# A Minibinder on a Winged Helix-Turn-Helix Regulator: The Interface, Residue by Residue

The target is a winged helix-turn-helix transcriptional regulator from Enterococcus diestrammenae.

Target sequence: MEVLQTQDFTLCPKFEKAFTILGKKWNGLILDVLVEDGPQRFVDLAKKIPDVSDRVLVERLKELAAEGILVKHQNLYSLTDKGIDLENSLISVKQWSEKWITEAECS

Starting binder, 80 residues: SEEVERFEAKLRAMIEELERKDLEKLSERELARLARSFREDYRRIIDYPIDEDVFIRFARLYYKLWRALREKRERRRARQ

Co-folded model of the target and the binder:
């Protein structure tokens, strides 16, 4: 028997993939640091992202590179055009969070 | 090499010129022109062993240009 998802809603696989990437802890912060401060050495990223272990940061950078969102060149991690476009697409979400999320909710 | 030095000199000149500007005062058309010019060279950076400081400064300006262009387009749309 077919599951009833043919009627009113179809989840776009591309959109679902985007949320999977953005939904991993620290990926948003990595992108934010790169957009704001430019290309960064691993050590400098680690200093700028609180509470991330080096092991996890290495893993996240490898995953983002595999997705074509960033590249490593001469010990610097930098955004690709895909990564820049992704980060800029979050401007409205950031504006929403500034409007609706309080400082108390961030603690 | 001479090719690397020429490319790096081009990047330094672009950096110096843009750093003298206030991006908020540039028109959408001029921002788009600058962003296209910077994009072309940004895509070539991985082909060259350029100075780290030049890479960071150029990339940071490129990211700012794209952000500024996006924001100016959104403001124009909101007024329509």
């Amino acid at each position: 028997m077919e599951v009833l998802q043919t009627q009113d809603f179809t989840l776009c696989p591309k959109f679902e993939k985007a949320f999977t990437i953005l939904g991993k802890k620290w990926n948003g912060l990595i992108l934010d640091v790169l957009v704001e401060d430019g290309p960064q050495r691993f050590v400098d990223l680690a200093k700028k992202i609180p509470d991330v272990s080096d092991r996890v940061l290495v893993e996240r950078l490898k995953e983002l590179a595999a997705e074509g969102i960033l590249v490593k060149h001469q010990n610097l991690y930098s955004l690709t055009d895909k990564g820049i476009d992704l980060e800029n697409s979050l401007i409205s979400v950031k504006q929403w969070s500034e409007k609706w999320i309080t400082e108390a909710e961030c603690s | 090499s001479e090719e690397v030095e020429r490319f790096e000199a081009k990047l330094r000149a672009m950096i110096e010129e843009l750093e003298r500007k206030d991006l908020e005062k540039l028109s959408e058309r001029e921002l788009a022109r600058l962003a296209r010019s910077f994009r072309e060279d940004y895509r070539r950076i991985i082909d060259y062993p350029i100075d780290e400081d030049v890479f960071i400064r150029f990339a940071r300006l490129y990211y700012k240009l794209w952000r500024a262009l996006r924001e100016k387009r959104e403001r124009r749309r909101a007024r329509q």

Every structure and every outcome described here was computed by a predictive model; none was measured in an experiment.

## Helix 2 and helix 3 against the target's strands

The first mutant combined R39A/I45S/F55L/R67D. The predicted effect was strongly negative. In the parent, R39 on binder helix 2 formed a salt bridge with D81, a residue in a target helix, and R67 on binder helix 3 formed one with E36. F55, also on helix 3, lay against P39, H73, L76 and S78, where a target loop meets the strands. A39 lost D81 altogether, L55 kept only weak contact with P39, L76 and S78, and S45 lost a slight touch on H73. D67 no longer paired with E36, probably because it placed a negative charge near another one. The four mutations were not separated, so none can be blamed alone.

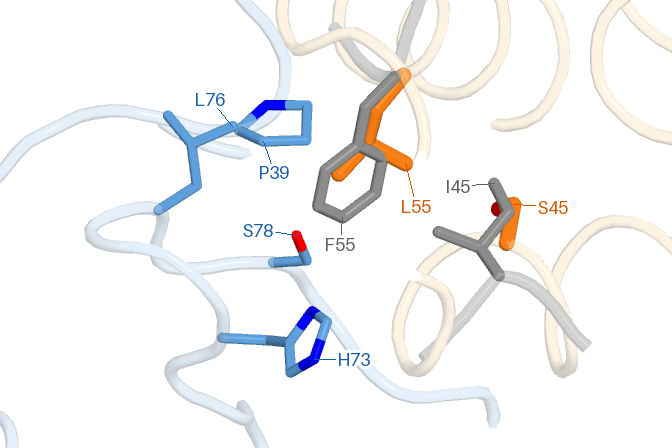
Close-up of F55L and I45S near target residues P39, H73, L76 and S78, with the old side chains in gray, the new ones in orange and the target in blue. Throughout, dashed lines are the polar contacts of just the one model drawn; the text counts only contacts that most of the models share.

The second mutant, Y42M/E52M/I56Q/E74K, was predicted to weaken binding severely. Y42 on helix 2 had used its side chain to hydrogen-bond to the backbone of L79, a strand residue, while also resting on that leucine; M42 did neither. On helix 3, M52 still lay against R41 and L76 but could not form the salt bridge that E52 had made with R41. Q56 kept the contacts of I56 with P39 and L76 and added a hydrogen bond to the backbone of P39. K74, near the end of helix 3, made only a faint contact with S92. The likeliest reason is the loss of polar and charged partners at 42 and 52, though the mutations were tested only together.

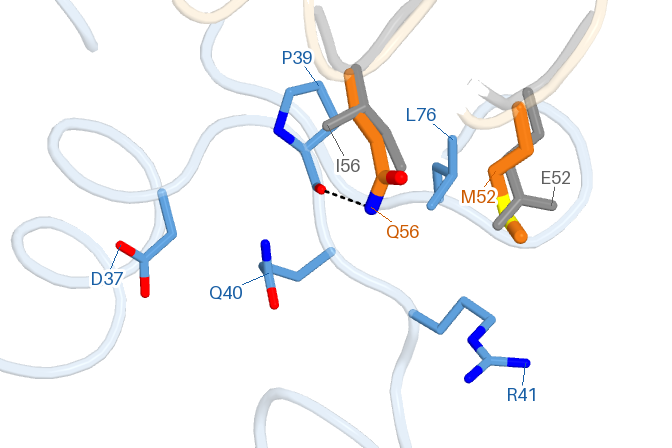
Close-up of I56Q and E52M near target residues D37, P39, Q40, R41 and L76.

The third mutant carried one mutation, R39V, and outperformed the parent in silico. V39 gave up the salt bridge with D81 and kept only a marginal contact there. Further along, R67 gained a salt bridge with the target's E87, and R70 reached S89 and I91, while W66 moved off D81. The arginine may have been dispensable because R43, one turn along helix 2, still paired with D81. R39V was carried forward, and the design containing it became the parent.

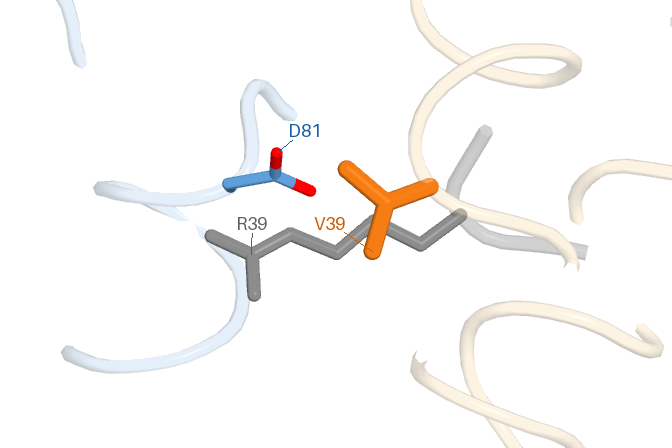
Close-up of R39V near target residue D81.

## The charged edge of helix 3

Next came Y42L/R43E/R60P/R67L, which was predicted to be highly deleterious. In the parent, Y42 held the backbone of L79 and R43 paired with D81. R60 on helix 3 hydrogen-bonded to the backbone of E36 and lay along D37 and G38, while R67 bridged E36 and E87 and hydrogen-bonded to N88. The model could not place this mutant reliably, so there are no new contacts to compare. A plausible reason is the loss of positive charge at three positions facing an acidic stretch of the target, but the proline, which often disrupts helices, clouds the picture.

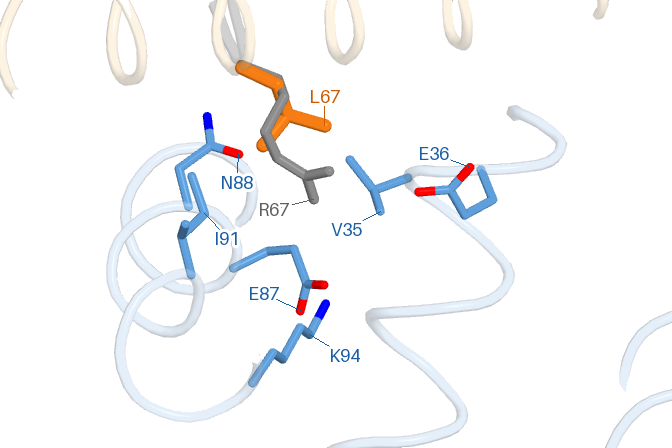
Close-up of R67L, laid onto the earlier design's pose, near target residues V35, E36, E87, N88, I91 and K94.

E52D, tested alone, was predicted to be neutral. Like E52, D52 formed a salt bridge with R41 in the target loop and rested on L76; it also gained a hydrogen bond to Q74. The shorter side chain kept the same negative charge, which probably explains why so little changed. The parent stayed as it was.

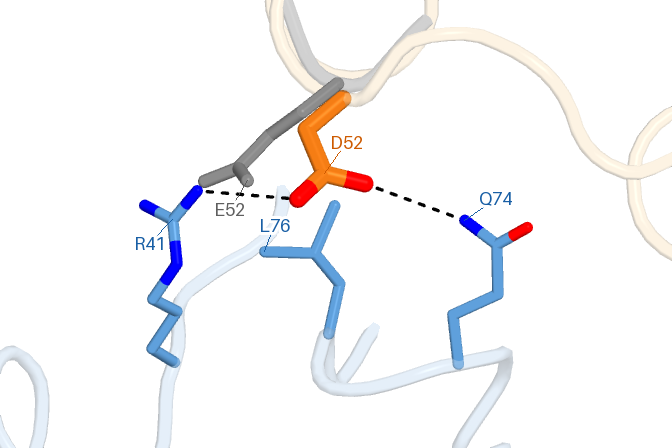
Close-up of E52D near target residues R41, Q74 and L76.

R60K, also tested alone, was predicted to be harmless, with no clear gain. K60 kept its place along D37 and G38 but lost the hydrogen bond to the backbone of E36. Lysine keeps the positive charge beside D37, and that seems to have been enough. The parent was again retained.

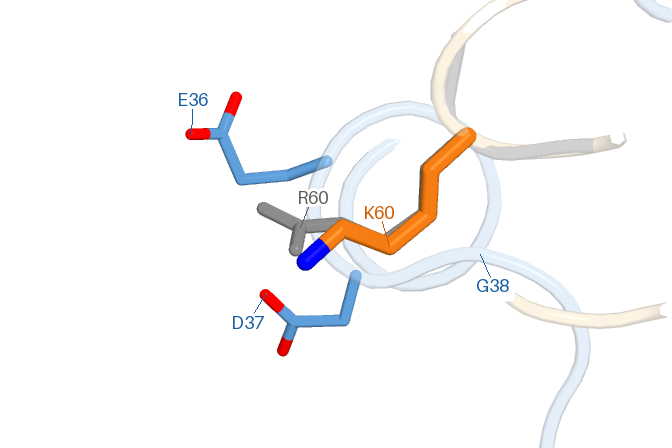
Close-up of R60K near target residues E36, D37 and G38.

## Aromatic residues on helix 3

The single mutation Y62R was predicted to be very harmful. Y62, in the middle of helix 3, had hydrogen-bonded to D81 and rested on I84, both in the target's helices. On paper R62 did more: it formed a salt bridge with D81, hydrogen-bonded to the backbone of L79 and still touched I84. Its neighbors fared worse, as R60 lost G38 and R67 lost both E87 and N88. The local contacts do not explain so large a drop; the loss of the aromatic ring is one possible cause.

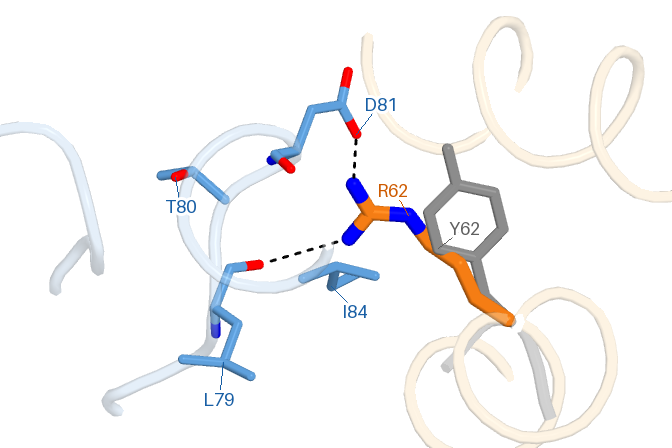
Close-up of Y62R near target residues L79, T80, D81 and I84.

The mutant Y42I/P49T/F55T/R70L was expected to bind far less well than the parent. Y42 had supplied the bond to the L79 backbone, and F55 had covered P39, H73, L76 and S78. P49, in the loop between the helices, had only grazed Q74. R70, toward the end of helix 3, had paired with D85 and lain against N88, S89 and I91. No dependable pose was obtained. Replacing two aromatic residues with smaller side chains probably stripped contact from the strand face, but the four changes cannot be untangled.

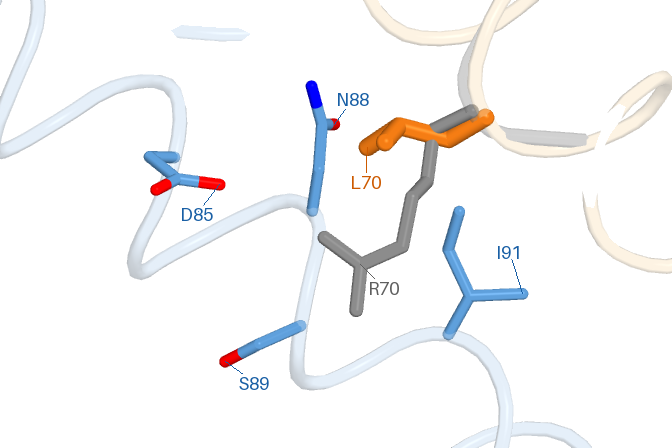
Close-up of R70L, laid onto the earlier design's pose, near target residues D85, N88, S89 and I91.

Y48I/E52A/Y63F/R70K underperformed in silico, by a plain margin rather than a drastic one. I48, in the loop, kept the bond between its own backbone and H73. A52 lost the salt bridge with R41 and most of the contact with L76. F63 still filled the space among L34, V35, G38, L79 and I84, but without its hydroxyl it could not hydrogen-bond to the backbone of L79. K70 kept N88 and I91 but lost D85 and S89. The lost polar and charged contacts offer a reasonable explanation, shared among several positions.

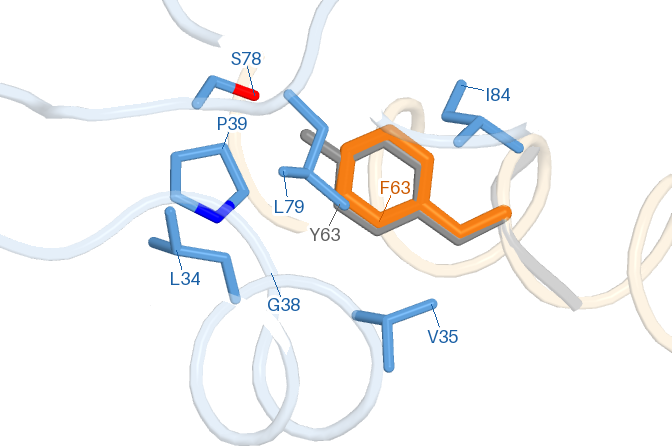
Close-up of Y63F near target residues L34, V35, G38, P39, S78, L79 and I84.

## The loop, and the pocket around Y63

I50V, a lone change in the binder's loop, had a predicted effect close to zero. Residue 50 met Q74 through a hydrogen bond from its own backbone, and V50 kept it. Since the side chain was not making that contact, trimming it slightly would be expected to matter little.

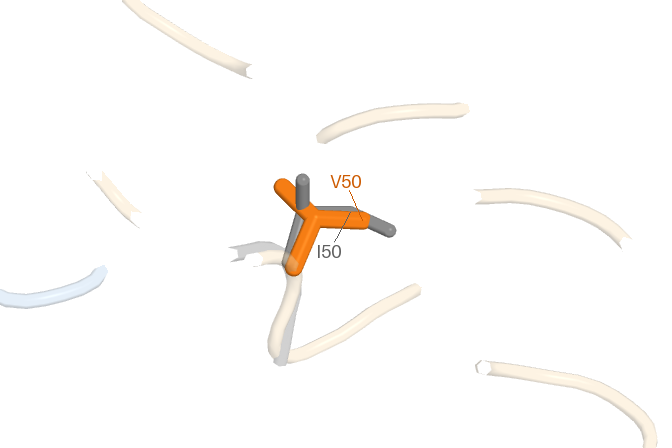
Close-up of I50V, with no target residue close enough to be drawn.

The mutant R60K/Y63Q/R67K/E74L was predicted to be strongly deleterious. K60 behaved as it had alone, keeping D37 and G38. Q63 hydrogen-bonded to the backbone of L34 and V35 but kept only I84 from the broad contact surface of Y63. K67 held its salt bridge with E36 and lost E87, N88 and I91. L74 gained contact with I91. Since R60K had been neutral by itself, the damage more likely came from the other changes, perhaps from putting a small polar side chain where a large aromatic one had been.

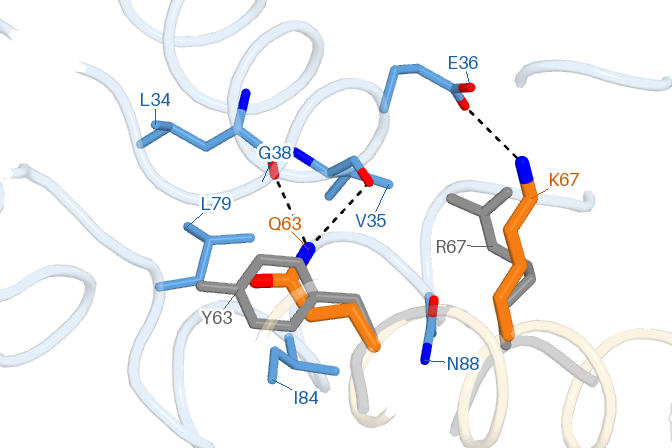
Close-up of Y63Q and R67K near target residues L34, V35, E36, G38, L79, I84 and N88.

Y42H/F55H/I56N/Y63F was likewise predicted to weaken binding by a large amount. It altered four residues that faced the target's strands and neighboring loop: Y42 and Y63, both bonded to the L79 backbone; F55, across P39, H73, L76 and S78; and I56, against P39 and L76. The model did not settle on a trustworthy pose. More polar side chains at 55 and 56 suit those largely nonpolar surroundings poorly, which may have contributed, but no single mutation was isolated.

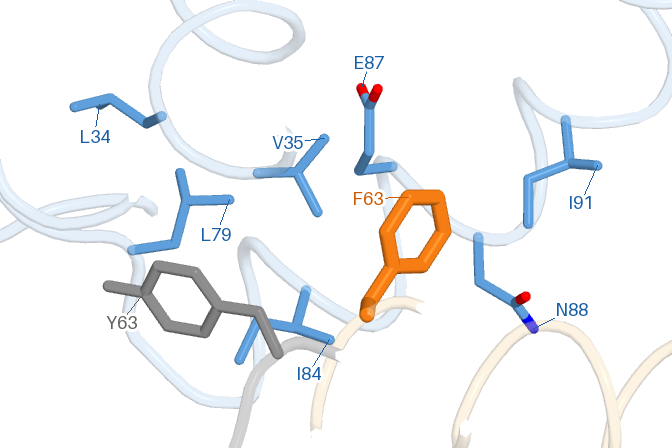
Close-up of Y63F near target residues L34, V35, L79, I84, E87, N88 and I91.

Y48F, tested by itself, was predicted to be neutral. F48 kept the hydrogen bond between its backbone and H73, the only contact Y48 had made. The tyrosine's hydroxyl had no partner on the target, so losing it probably cost nothing.

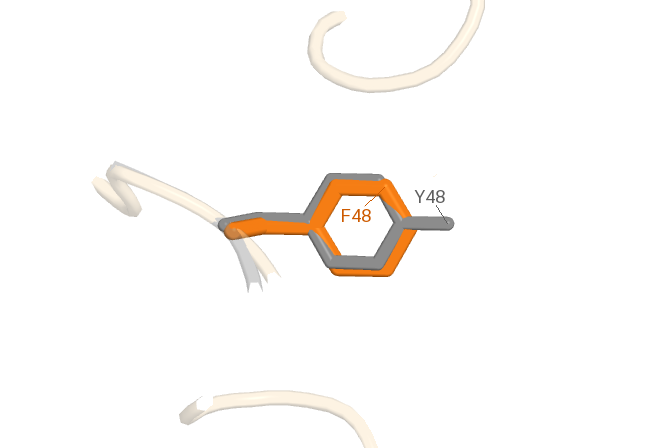
Close-up of Y48F, with no target residue close enough to be drawn.

## The ends of both helices

With R43A/E52N/A59K/R70L, the predicted effect was heavily negative. R43 had paired with D81, E52 with R41 and R70 with D85, while the small A59 sat against P39. The mutant could not be placed with confidence. It removed three charged partners at once, a likely source of trouble, though the bulkier K59 may also have played a part.

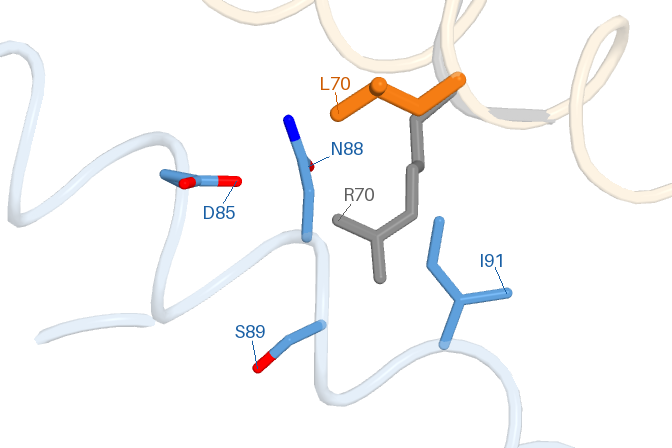
Close-up of R70L, laid onto the earlier design's pose, near target residues D85, N88, S89 and I91.

I46L/R60K/R70A/E74L was predicted to be beneficial. L46 on helix 2 touched V71 as well as H73, where I46 had met H73 alone. K60 again kept D37 and G38 without the bond to E36. A70 gave up D85, S89 and I91, retaining N88, while L74 made a new contact with I91 and the backbone of W66 gained a hydrogen bond to N88. The added nonpolar contact with V71 and I91 may account for the gain, since R60K had been neutral alone, but the shares of the other three remain unknown. All four mutations were carried forward, joining R39V in the new parent.

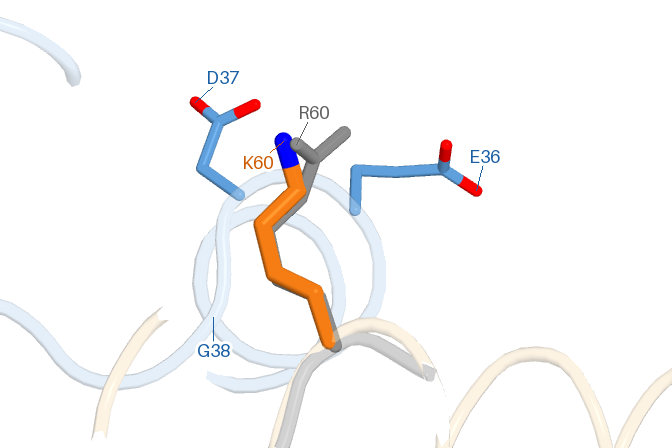
Close-up of R60K near target residues E36, D37 and G38.

I50Q/E52Y/A59F/R67S was predicted to be severely harmful. I50 had bonded to Q74 through its backbone, E52 had paired with R41, A59 had rested on P39, and R67 had bridged E36 and E87 while also meeting N88 and I91. No reliable pose emerged. Losing the charges at 52 and 67 is a sensible suspect, as is the bulk of F59, but the test did not separate them.

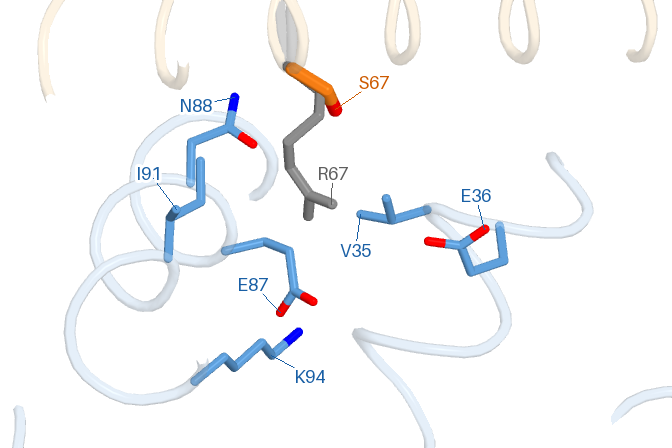
Close-up of R67S, laid onto the earlier design's pose, near target residues V35, E36, E87, N88, I91 and K94.

The best design overall was therefore the one carrying R39V/I46L/R60K/R70A/E74L, predicted to bind better than the starting binder.

Final binder: SEEVERFEAKLRAMIEELERKDLEKLSERELARLARSFVEDYRRILDYPIDEDVFIRFAKLYYKLWRALAEKRLRRRARQ

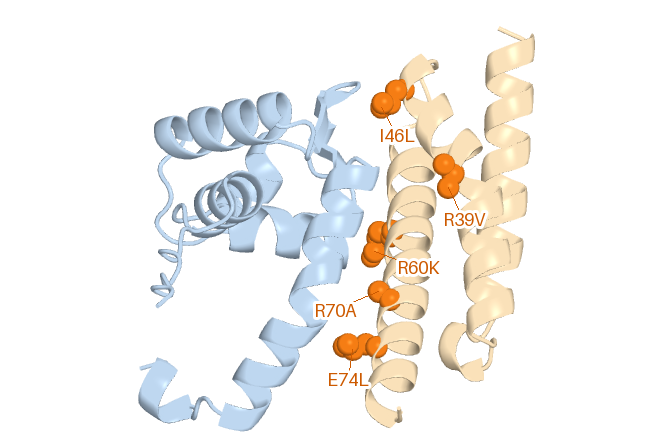
The whole final complex, with the target in pale blue, the binder in pale orange and the side chains that differ from the start as orange spheres.

## What this target wants from a binder

The predictions favored an aromatic core with charges around it. Y62 gave the clearest lesson: even an arginine that kept D81 and I84 was heavily penalized. Y63 filled the space among L34, V35, G38, L79 and I84, and F55 covered P39, H73, L76 and S78. Every mutant that changed Y63, F55 or Y42 did worse, always in company with other mutations, so keeping these aromatics is prudent rather than proven.

Charge mattered by position. At 52, a negative side chain facing R41 is advisable: aspartate served as well as glutamate, while every mutant with an uncharged residue there did worse. At 60, lysine could replace arginine beside D37. R43, facing D81, and R67, facing E36 and E87, are best kept, although their replacements were never tested alone. Position 39 needed no charge, and valine was favored there.

Small or nonpolar side chains suited several other sites. A59 beside P39 and I56 beside P39 and L76 are sensible to keep. L46, A70 and L74 arrived together in a favorable mutant, but L74 also appeared in an unfavorable one, so it is no guarantee. In the loop, positions 48 and 50 worked through their backbones and tolerated Y48F and I50V. What the predictions advise against is giving up the aromatic residue at 62 and, with less certainty, removing several charged or aromatic contacts at once.